Interviewer: The target is the MSP domain of Arabidopsis thaliana vesicle-associated protein 4-2: RLKLDPSEKLYFPYEPGKQVRSAIKIKNTSKSHVAFKFQTTAPKSCFMRPPGAILAPGETIIATVFKFVEPPENNEKPMDQRSRVKFKIMSLKVKGPMDYVPELFDEQKDDVSKEQILRVIFL

The starting design is a 94-residue minibinder: EEFEELTPEQMEMMRAVLDFLLSQYREFVGGAGATYEQVDFGNFGFLNRISPENLRRFRDRLRRFLEENRERLQLINNDFYYLMLEQADELLRQ

Predicted structure:
């Protein structure tokens, strides 16, 4: 598993019609190299930089997460204040230093991969 | 509900937009050392820091970038970037 900060809730400012950003500190606390990648429930309005990487043992990286905040509809529904968007970080141990490719997760589809989920919360 | 990865095409389009915006920021607002992490493109405030002469150049470049990538921009939510163009046009009318 990866140490995430934040670990469960990813906060963004609420600015409708604008692109906002946040960050996740990701640390590989294991003795192995670890590959990770992001998934989201809103791929058209979210962007992660980097989208995936290989972390050496003990390595920390800060990933920047961008989110377009859609303006609310005219019908005055406050549903956009609740978080419906989630991010998932998938991770798996790899044998050693290598270049990241997303297909690593296809080849290792069994129970060795881990999933950590963060919910989007608007301030 | 369902988790998806961004496709390689979506990631490339997002990267291209961010690279474009950063390059314009470095030229017209900040120094060559500005990074994505240091620049807040999320509001249009940086447009007010561009000189009127350079704002016209930025607006023209942004319009061309969006036109050249019109089809690829459909891969991502692109409303924000067209709103940025509209804001640049509005500032030039003032």
């Amino acid at each position: 598993r990866l140490k995430l900060d934040p670990s469960e809730k990813l906060y963004f400012p609420y600015e409708p019609g604008k692109q906002v950003r946040s960050a996740i500190k990701i640390k590989n606390t294991s003795k192995s190299h670890v590959a990770f990648k992001f998934q989201t429930t809103a791929p058209k309005s979210c962007f992660m930089r980097p989208p995936g990487a290989i972390l050496a043992p003990g390595e920390t990286i800060i990933a920047t997460v961008f989110k377009f905040v859609e303006p609310p509809e005219n019908n005055e529904k406050p549903m956009d204040q609740r978080s419906r968007v989630k991010f998932k970080i998938m991770s798996l141990k790899v044998k050693g230093p290598m270049d990241y490719v997303p297909e690593l997760f296809d080849e290792q589809k069994d129970d060795v991969s881990k999933e950590q989920i963060l919910r989007v919360i608007f301030l | 509900e369902e988790f998806e990865e961004l496709t390689p095409e979506q990631m490339e389009m997002m990267r291209a937009v961010l690279d474009f915006l950063l390059s314009q920021y470095r030229e017209f607002v900040g120094g060559a050392g500005a990074t994505y992490e240091q620049v807040d493109f999320g509001n249009f405030g940086f447009l007010n820091r561009i000189s009127p002469e350079n704002l016209r150049r930025f607006r023209d470049r942004l319009r061309r970038f969006l036109e050249e990538n019109r089809e690829r921009l459909q891969l991502i939510n692109n409303d924000f970037y067209y709103l940025m163009l509209e804001q640049a046009d509005e500032l030039l009318r003032q």

Where do they meet?

Designer: Mostly along the target's strands. The binder's opening loop lies against target Lys37 to Pro43, its first helix against Phe47, and its fourth helix against Gln19 and Phe68. The structures are modelled, so every binding effect here is a prediction rather than a measurement.

Interviewer: The first trial puts lysine in place of binder Glu5, a loop residue that salt-bridges target Lys37 and touches Gln39. Is binding tightened or loosened?

Designer: Greatly loosened, by the look of the prediction. No reliable bound arrangement emerges, probably because attraction to Lys37 becomes repulsion.

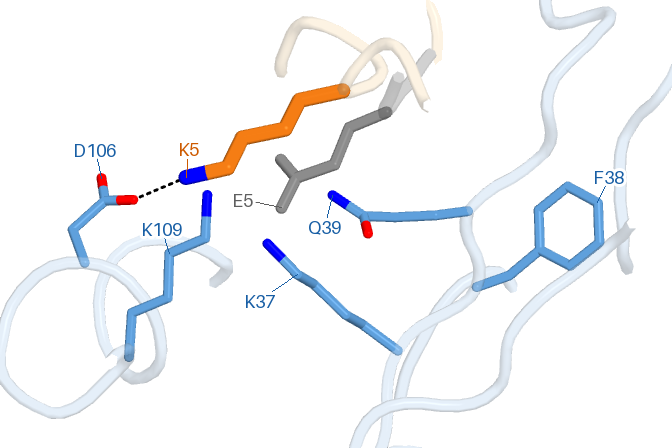
Lysine (orange) replaces binder Glu5 (gray) near target Lys37 and Gln39 (blue). Throughout, dashed lines are the polar contacts of just the one model drawn; the text follows the consensus of the predictions, so the two can differ.

Interviewer: Binder Glu37, in a loop, grazes target Arg21 and Thr64. Is asparagine in its place bad news?

Designer: Yes, very bad news for predicted binding. The binder finds no convincing position. The charge may matter, though those faint contacts don't explain it.

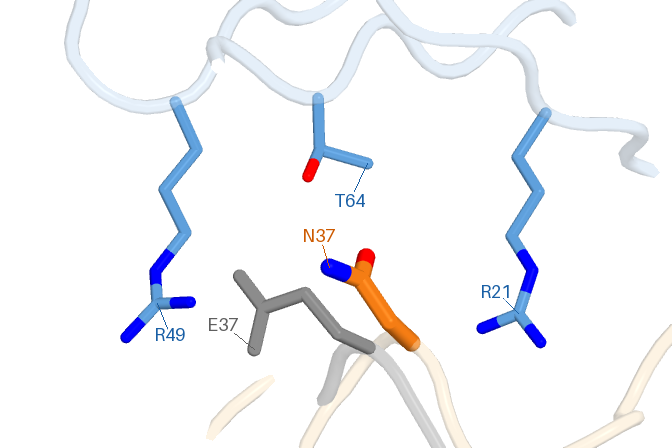
Asparagine replaces binder Glu37, overlaid on the earlier pose, near target Arg21, Arg49 and Thr64.

Interviewer: Binder Asp79, in the fourth helix, just brushes target Phe68. Is arginine there worth pursuing?

Designer: Yes, it's predicted to bind better, and it carries forward. Arginine lies against target Phe68 and Pro71 and salt-bridges Glu70, so reach and positive charge probably both help.

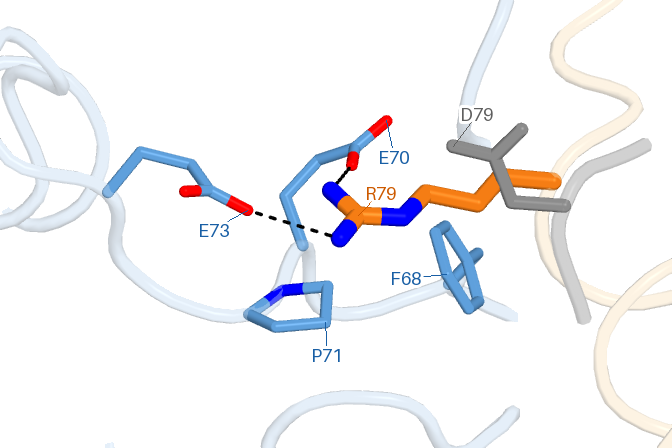
Arginine replaces binder Asp79 near target Phe68, Glu70 and Pro71.

Interviewer: Phe3, in the binder's opening loop, nestles among target Gln39 to Thr41, Lys86 to Lys88, and Ile117. Tell me what leucine in its place does to affinity.

Designer: Lowers it sharply in the prediction, leaving no dependable pose. Leucine presumably fills that pocket less fully than an aromatic ring.

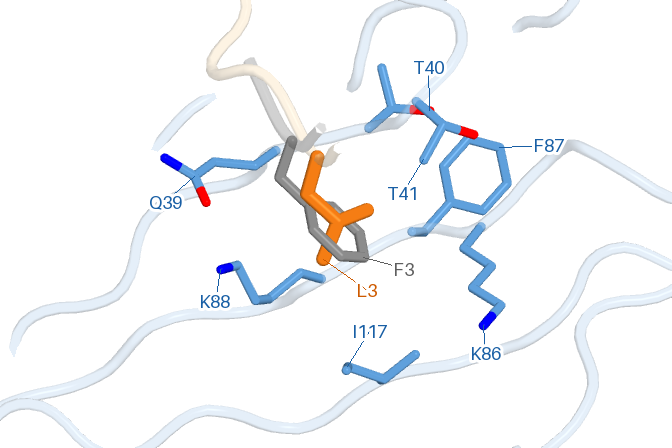
Leucine replaces binder Phe3 near target Gln39, Phe87 and Ile117.

Interviewer: Give me the expected outcome for methionine in place of Phe3, in that same pocket.

Designer: Likely much impaired, and again the placement is uncertain. Even a flexible hydrophobic chain seems a poor substitute for the flat ring.

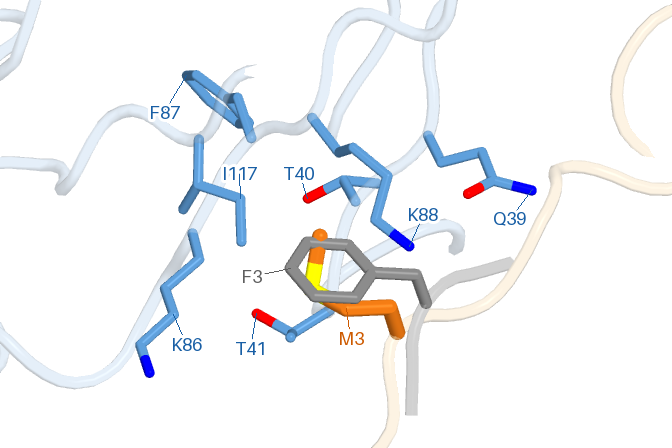
Methionine replaces binder Phe3 near target Thr41, Lys86 and Lys88.

Interviewer: With glutamine in place of binder Glu5, the partner of target Lys37, does binding tighten or loosen?

Designer: It's predicted to loosen greatly, with no trustworthy pose. Glutamine keeps roughly the shape without the charge, which suggests the salt bridge matters.

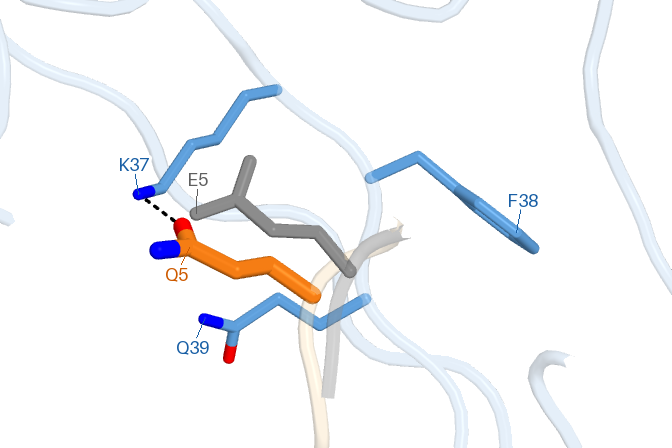
Glutamine replaces binder Glu5 near target Lys37, Phe38 and Gln39.

Interviewer: Arg15, in the binder's first helix, has no lasting target contact. Is glutamate in its place bad news?

Designer: No, very good news for predicted binding. It salt-bridges target Arg49, plausibly turning an unfavorable charge into an attractive one. It joins Arg79 in the best design so far.

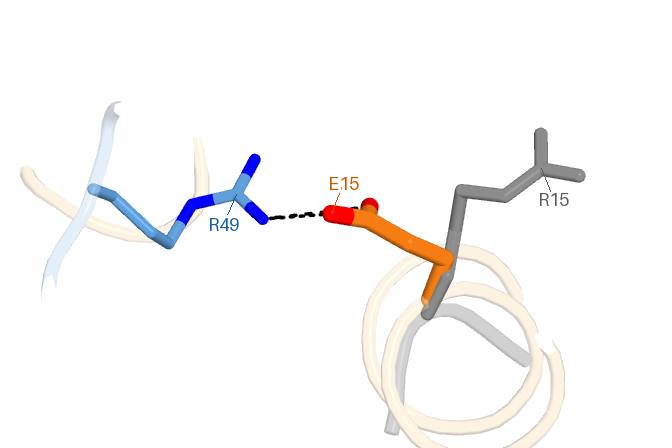
Glutamate replaces binder Arg15 near target Arg49.

Interviewer: Binder Glu5 still pairs with target Lys37. Is alanine there worth pursuing?

Designer: No, it's expected to bind worse. Alanine only skims target Phe38 and Gln39, and losing the bridge is the likely cost.

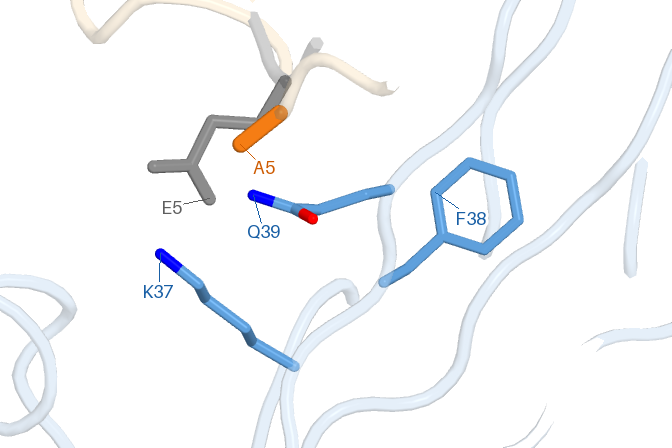
Alanine replaces binder Glu5 near target Lys37, Phe38 and Gln39.

Interviewer: Binder Gly42, in a loop, shares a backbone hydrogen bond with target Gln19. What does histidine in its place do to affinity?

Designer: Lowers it steeply, as modelled. The bond disappears, and histidine merely brushes target Glu15 and Lys18 to Val20. Glycine's smallness or flexibility may let the backbones meet.

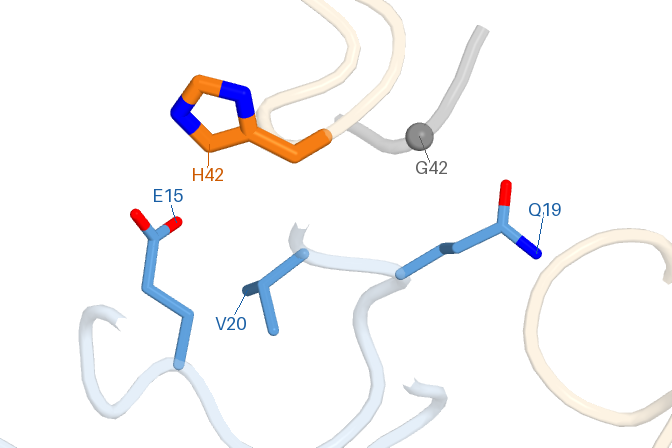
Histidine replaces binder Gly42 near target Glu15, Gln19 and Val20.

Interviewer: Glu4, in the binder's opening loop, bonds backbone to backbone with target Thr40 and rests on Pro43. What's expected with phenylalanine there?

Designer: Likely far weaker binding than the best design so far. Both contacts survive, so they don't explain it, though binder Tyr36 and Glu37 lose contacts elsewhere.

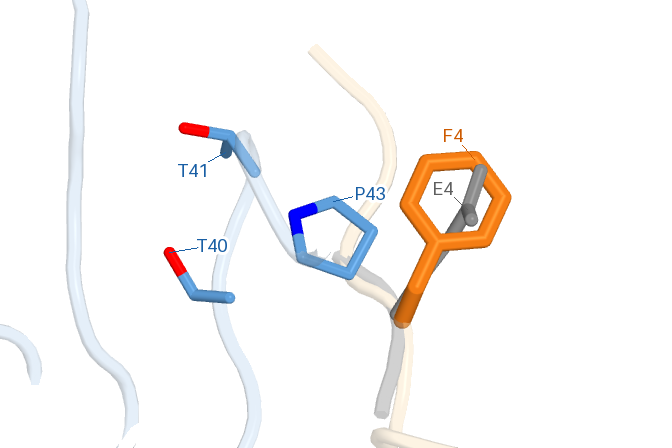
Phenylalanine replaces binder Glu4 near target Thr40 and Pro43.

Interviewer: Tyr81, in the binder's fourth helix, now only grazes target Gln19. Does tryptophan in its place tighten or loosen binding?

Designer: Loosens it greatly, the prediction suggests. Tryptophan also just grazes Gln19, so the contacts offer no clear reason.

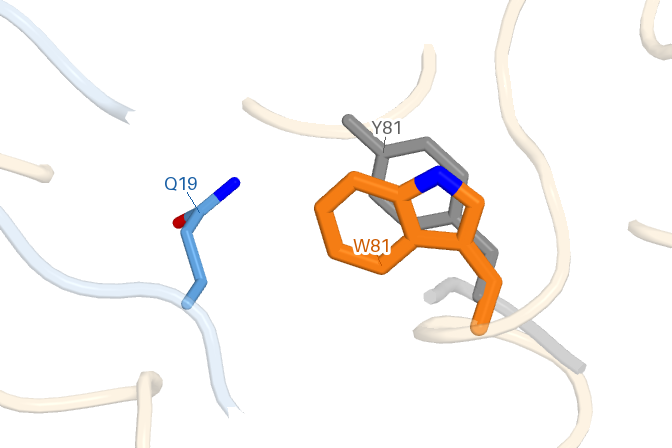
Tryptophan replaces binder Tyr81 near target Gln19.

Interviewer: Back at the bridge to target Lys37, is isoleucine in place of binder Glu5 bad news?

Designer: Yes, predicted binding is far worse. Isoleucine rests against target Gln39, but packing apparently cannot replace the charge pair.

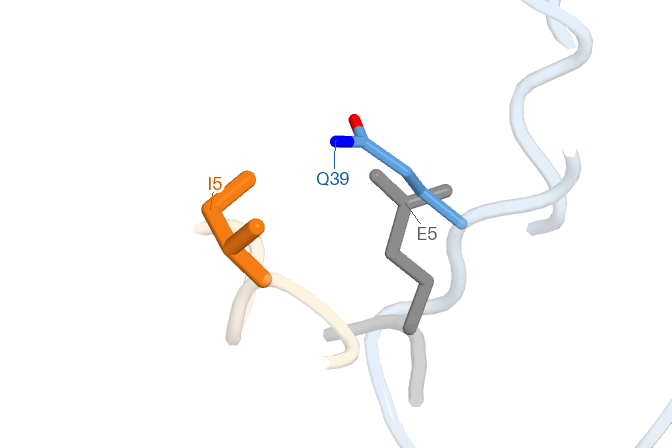
Isoleucine replaces binder Glu5 near target Gln39, with the old binder overlaid on the new pose.

Interviewer: Phe80, in the binder's fourth helix, presses against target Lys18, Gln19 and Phe68. Is the glutamate variant worth pursuing?

Designer: No, it's computed to bind far worse. Glutamate touches Phe68 and hydrogen-bonds to the Gln19 backbone, but that probably doesn't repay losing the ring's broad nonpolar surface.

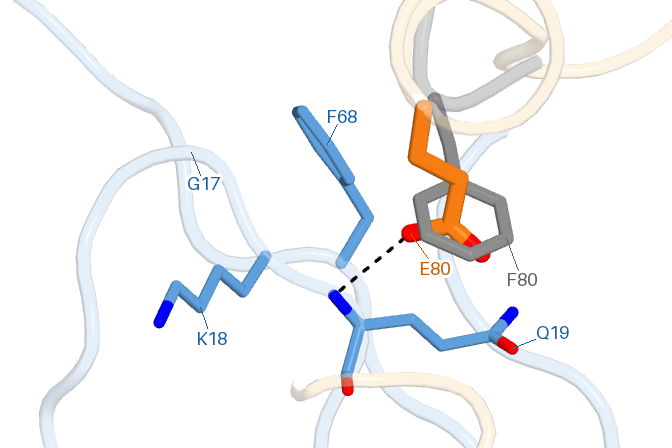
Glutamate replaces binder Phe80 near target Lys18, Gln19 and Phe68.

Interviewer: Met14, in the binder's first helix, leans on target Phe47. Tell me what isoleucine there does to affinity.

Designer: Raises it in the prediction, so the mutation is kept. Isoleucine meets the same ring, perhaps fitting better with its stiffer side chain. Binder Glu5 also gains a hydrogen bond to target Gln39.

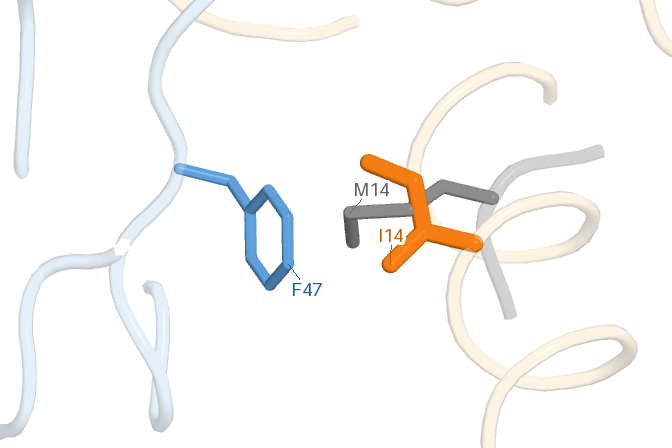
Isoleucine replaces binder Met14 near target Phe47.

Interviewer: Binder Ile76, in a loop, scarcely reaches target Lys44. What's expected with aspartate in its place?

Designer: Likely comparable binding, so Ile76 stays. Aspartate lies against Lys44 and their backbones hydrogen-bond, but repulsion from nearby target Glu70 may cancel the benefit.

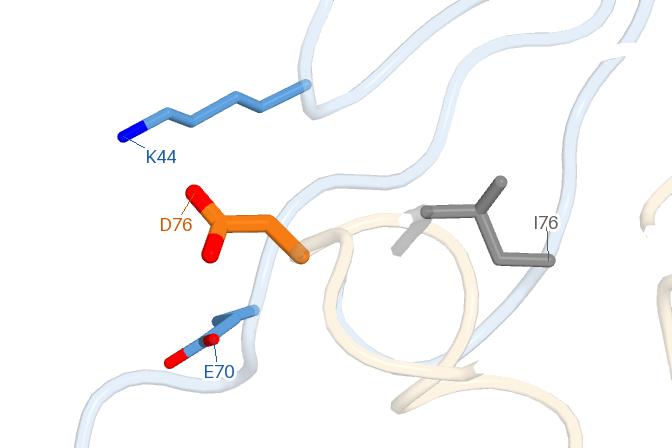
Aspartate replaces binder Ile76 near target Lys44 and Glu70, with the old binder overlaid on the new pose.

Interviewer: Leu6, in the binder's opening loop, sits against target Pro43. With serine there, is binding tighter or looser?

Designer: Much looser, as modelled. Serine hydrogen-bonds to the Pro43 backbone and contacts target Phe47, yet this patch seems to prefer nonpolar bulk.

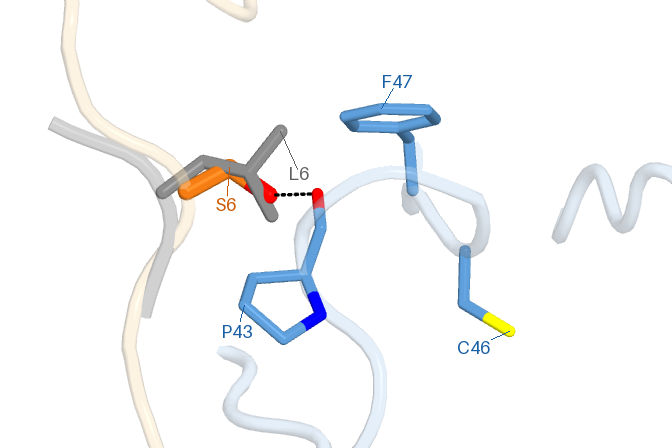
Serine replaces binder Leu6 near target Pro43 and Phe47.

Interviewer: Leu83, in the binder's fourth helix, touches target Gly17 and Phe68. Is tyrosine in its place bad news?

Designer: Neither good nor bad for predicted binding, so leucine stays. Tyrosine adds a contact with target Pro71 while binder Arg79 loses its own, possibly an even trade.

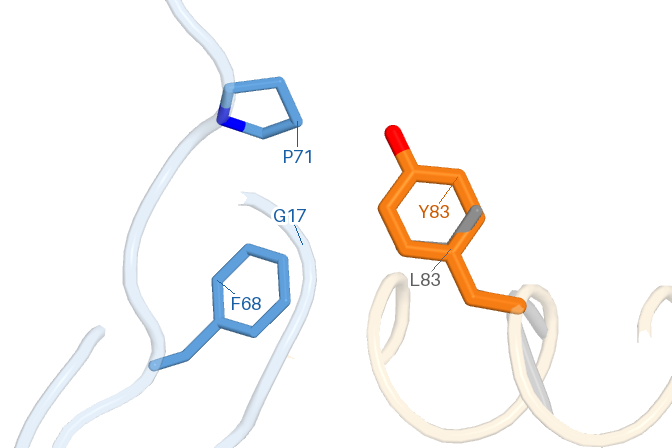
Tyrosine replaces binder Leu83 near target Gly17, Phe68 and Pro71.

Interviewer: Binder Asn43, in a loop, lightly touches target Glu15 and Lys18. Is arginine there worth pursuing?

Designer: Not for binding, which is predicted to be about the same, so it isn't kept. Arginine salt-bridges target Glu15, but immobilizing a long side chain may offset that.

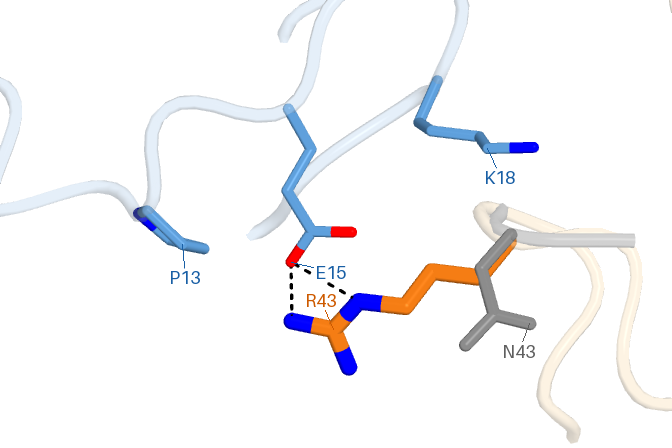
Arginine replaces binder Asn43 near target Glu15 and Lys18.

Interviewer: Which design ranks best overall?

Designer: The one with isoleucine in place of Met14, glutamate in place of Arg15 and arginine in place of Asp79, predicted to bind far better than the start: EEFEELTPEQMEMIEAVLDFLLSQYREFVGGAGATYEQVDFGNFGFLNRISPENLRRFRDRLRRFLEENRERLQLINNRFYYLMLEQADELLRQ

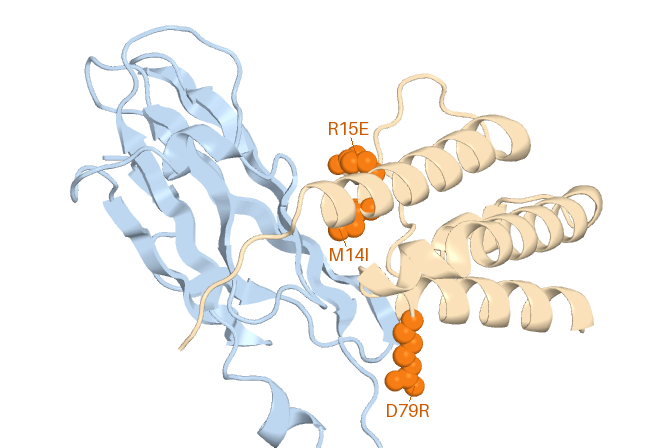
The final complex shows the target in pale blue and the binder in pale orange, with the mutated side chains as orange spheres.

Interviewer: So what does this target want from a binder?

Designer: The predictions favor nonpolar packing with matched charges around it. For packing, they favor phenylalanine at binder position 3, in the pocket by target Phe87, and at 80, against target Phe68. Leucine suits position 6, on target Pro43, and isoleucine suits 14, on target Phe47.

For charge, they favor glutamate at binder position 5, facing target Lys37, and at 15 and 37, which both pair with target Arg49 in the final model. Arginine at 79 complements target Glu70. Glycine at 42 preserves a backbone bond to target Gln19.

They disfavor removing the charge from binder Glu5 or Glu37, swapping the Phe3 ring for a chain, making 6 or 80 polar, and adding the bulkier rings tried at 4, 42 and 81. An extra hydrogen bond or salt bridge doesn't always improve predicted binding, so weigh each against what it displaces.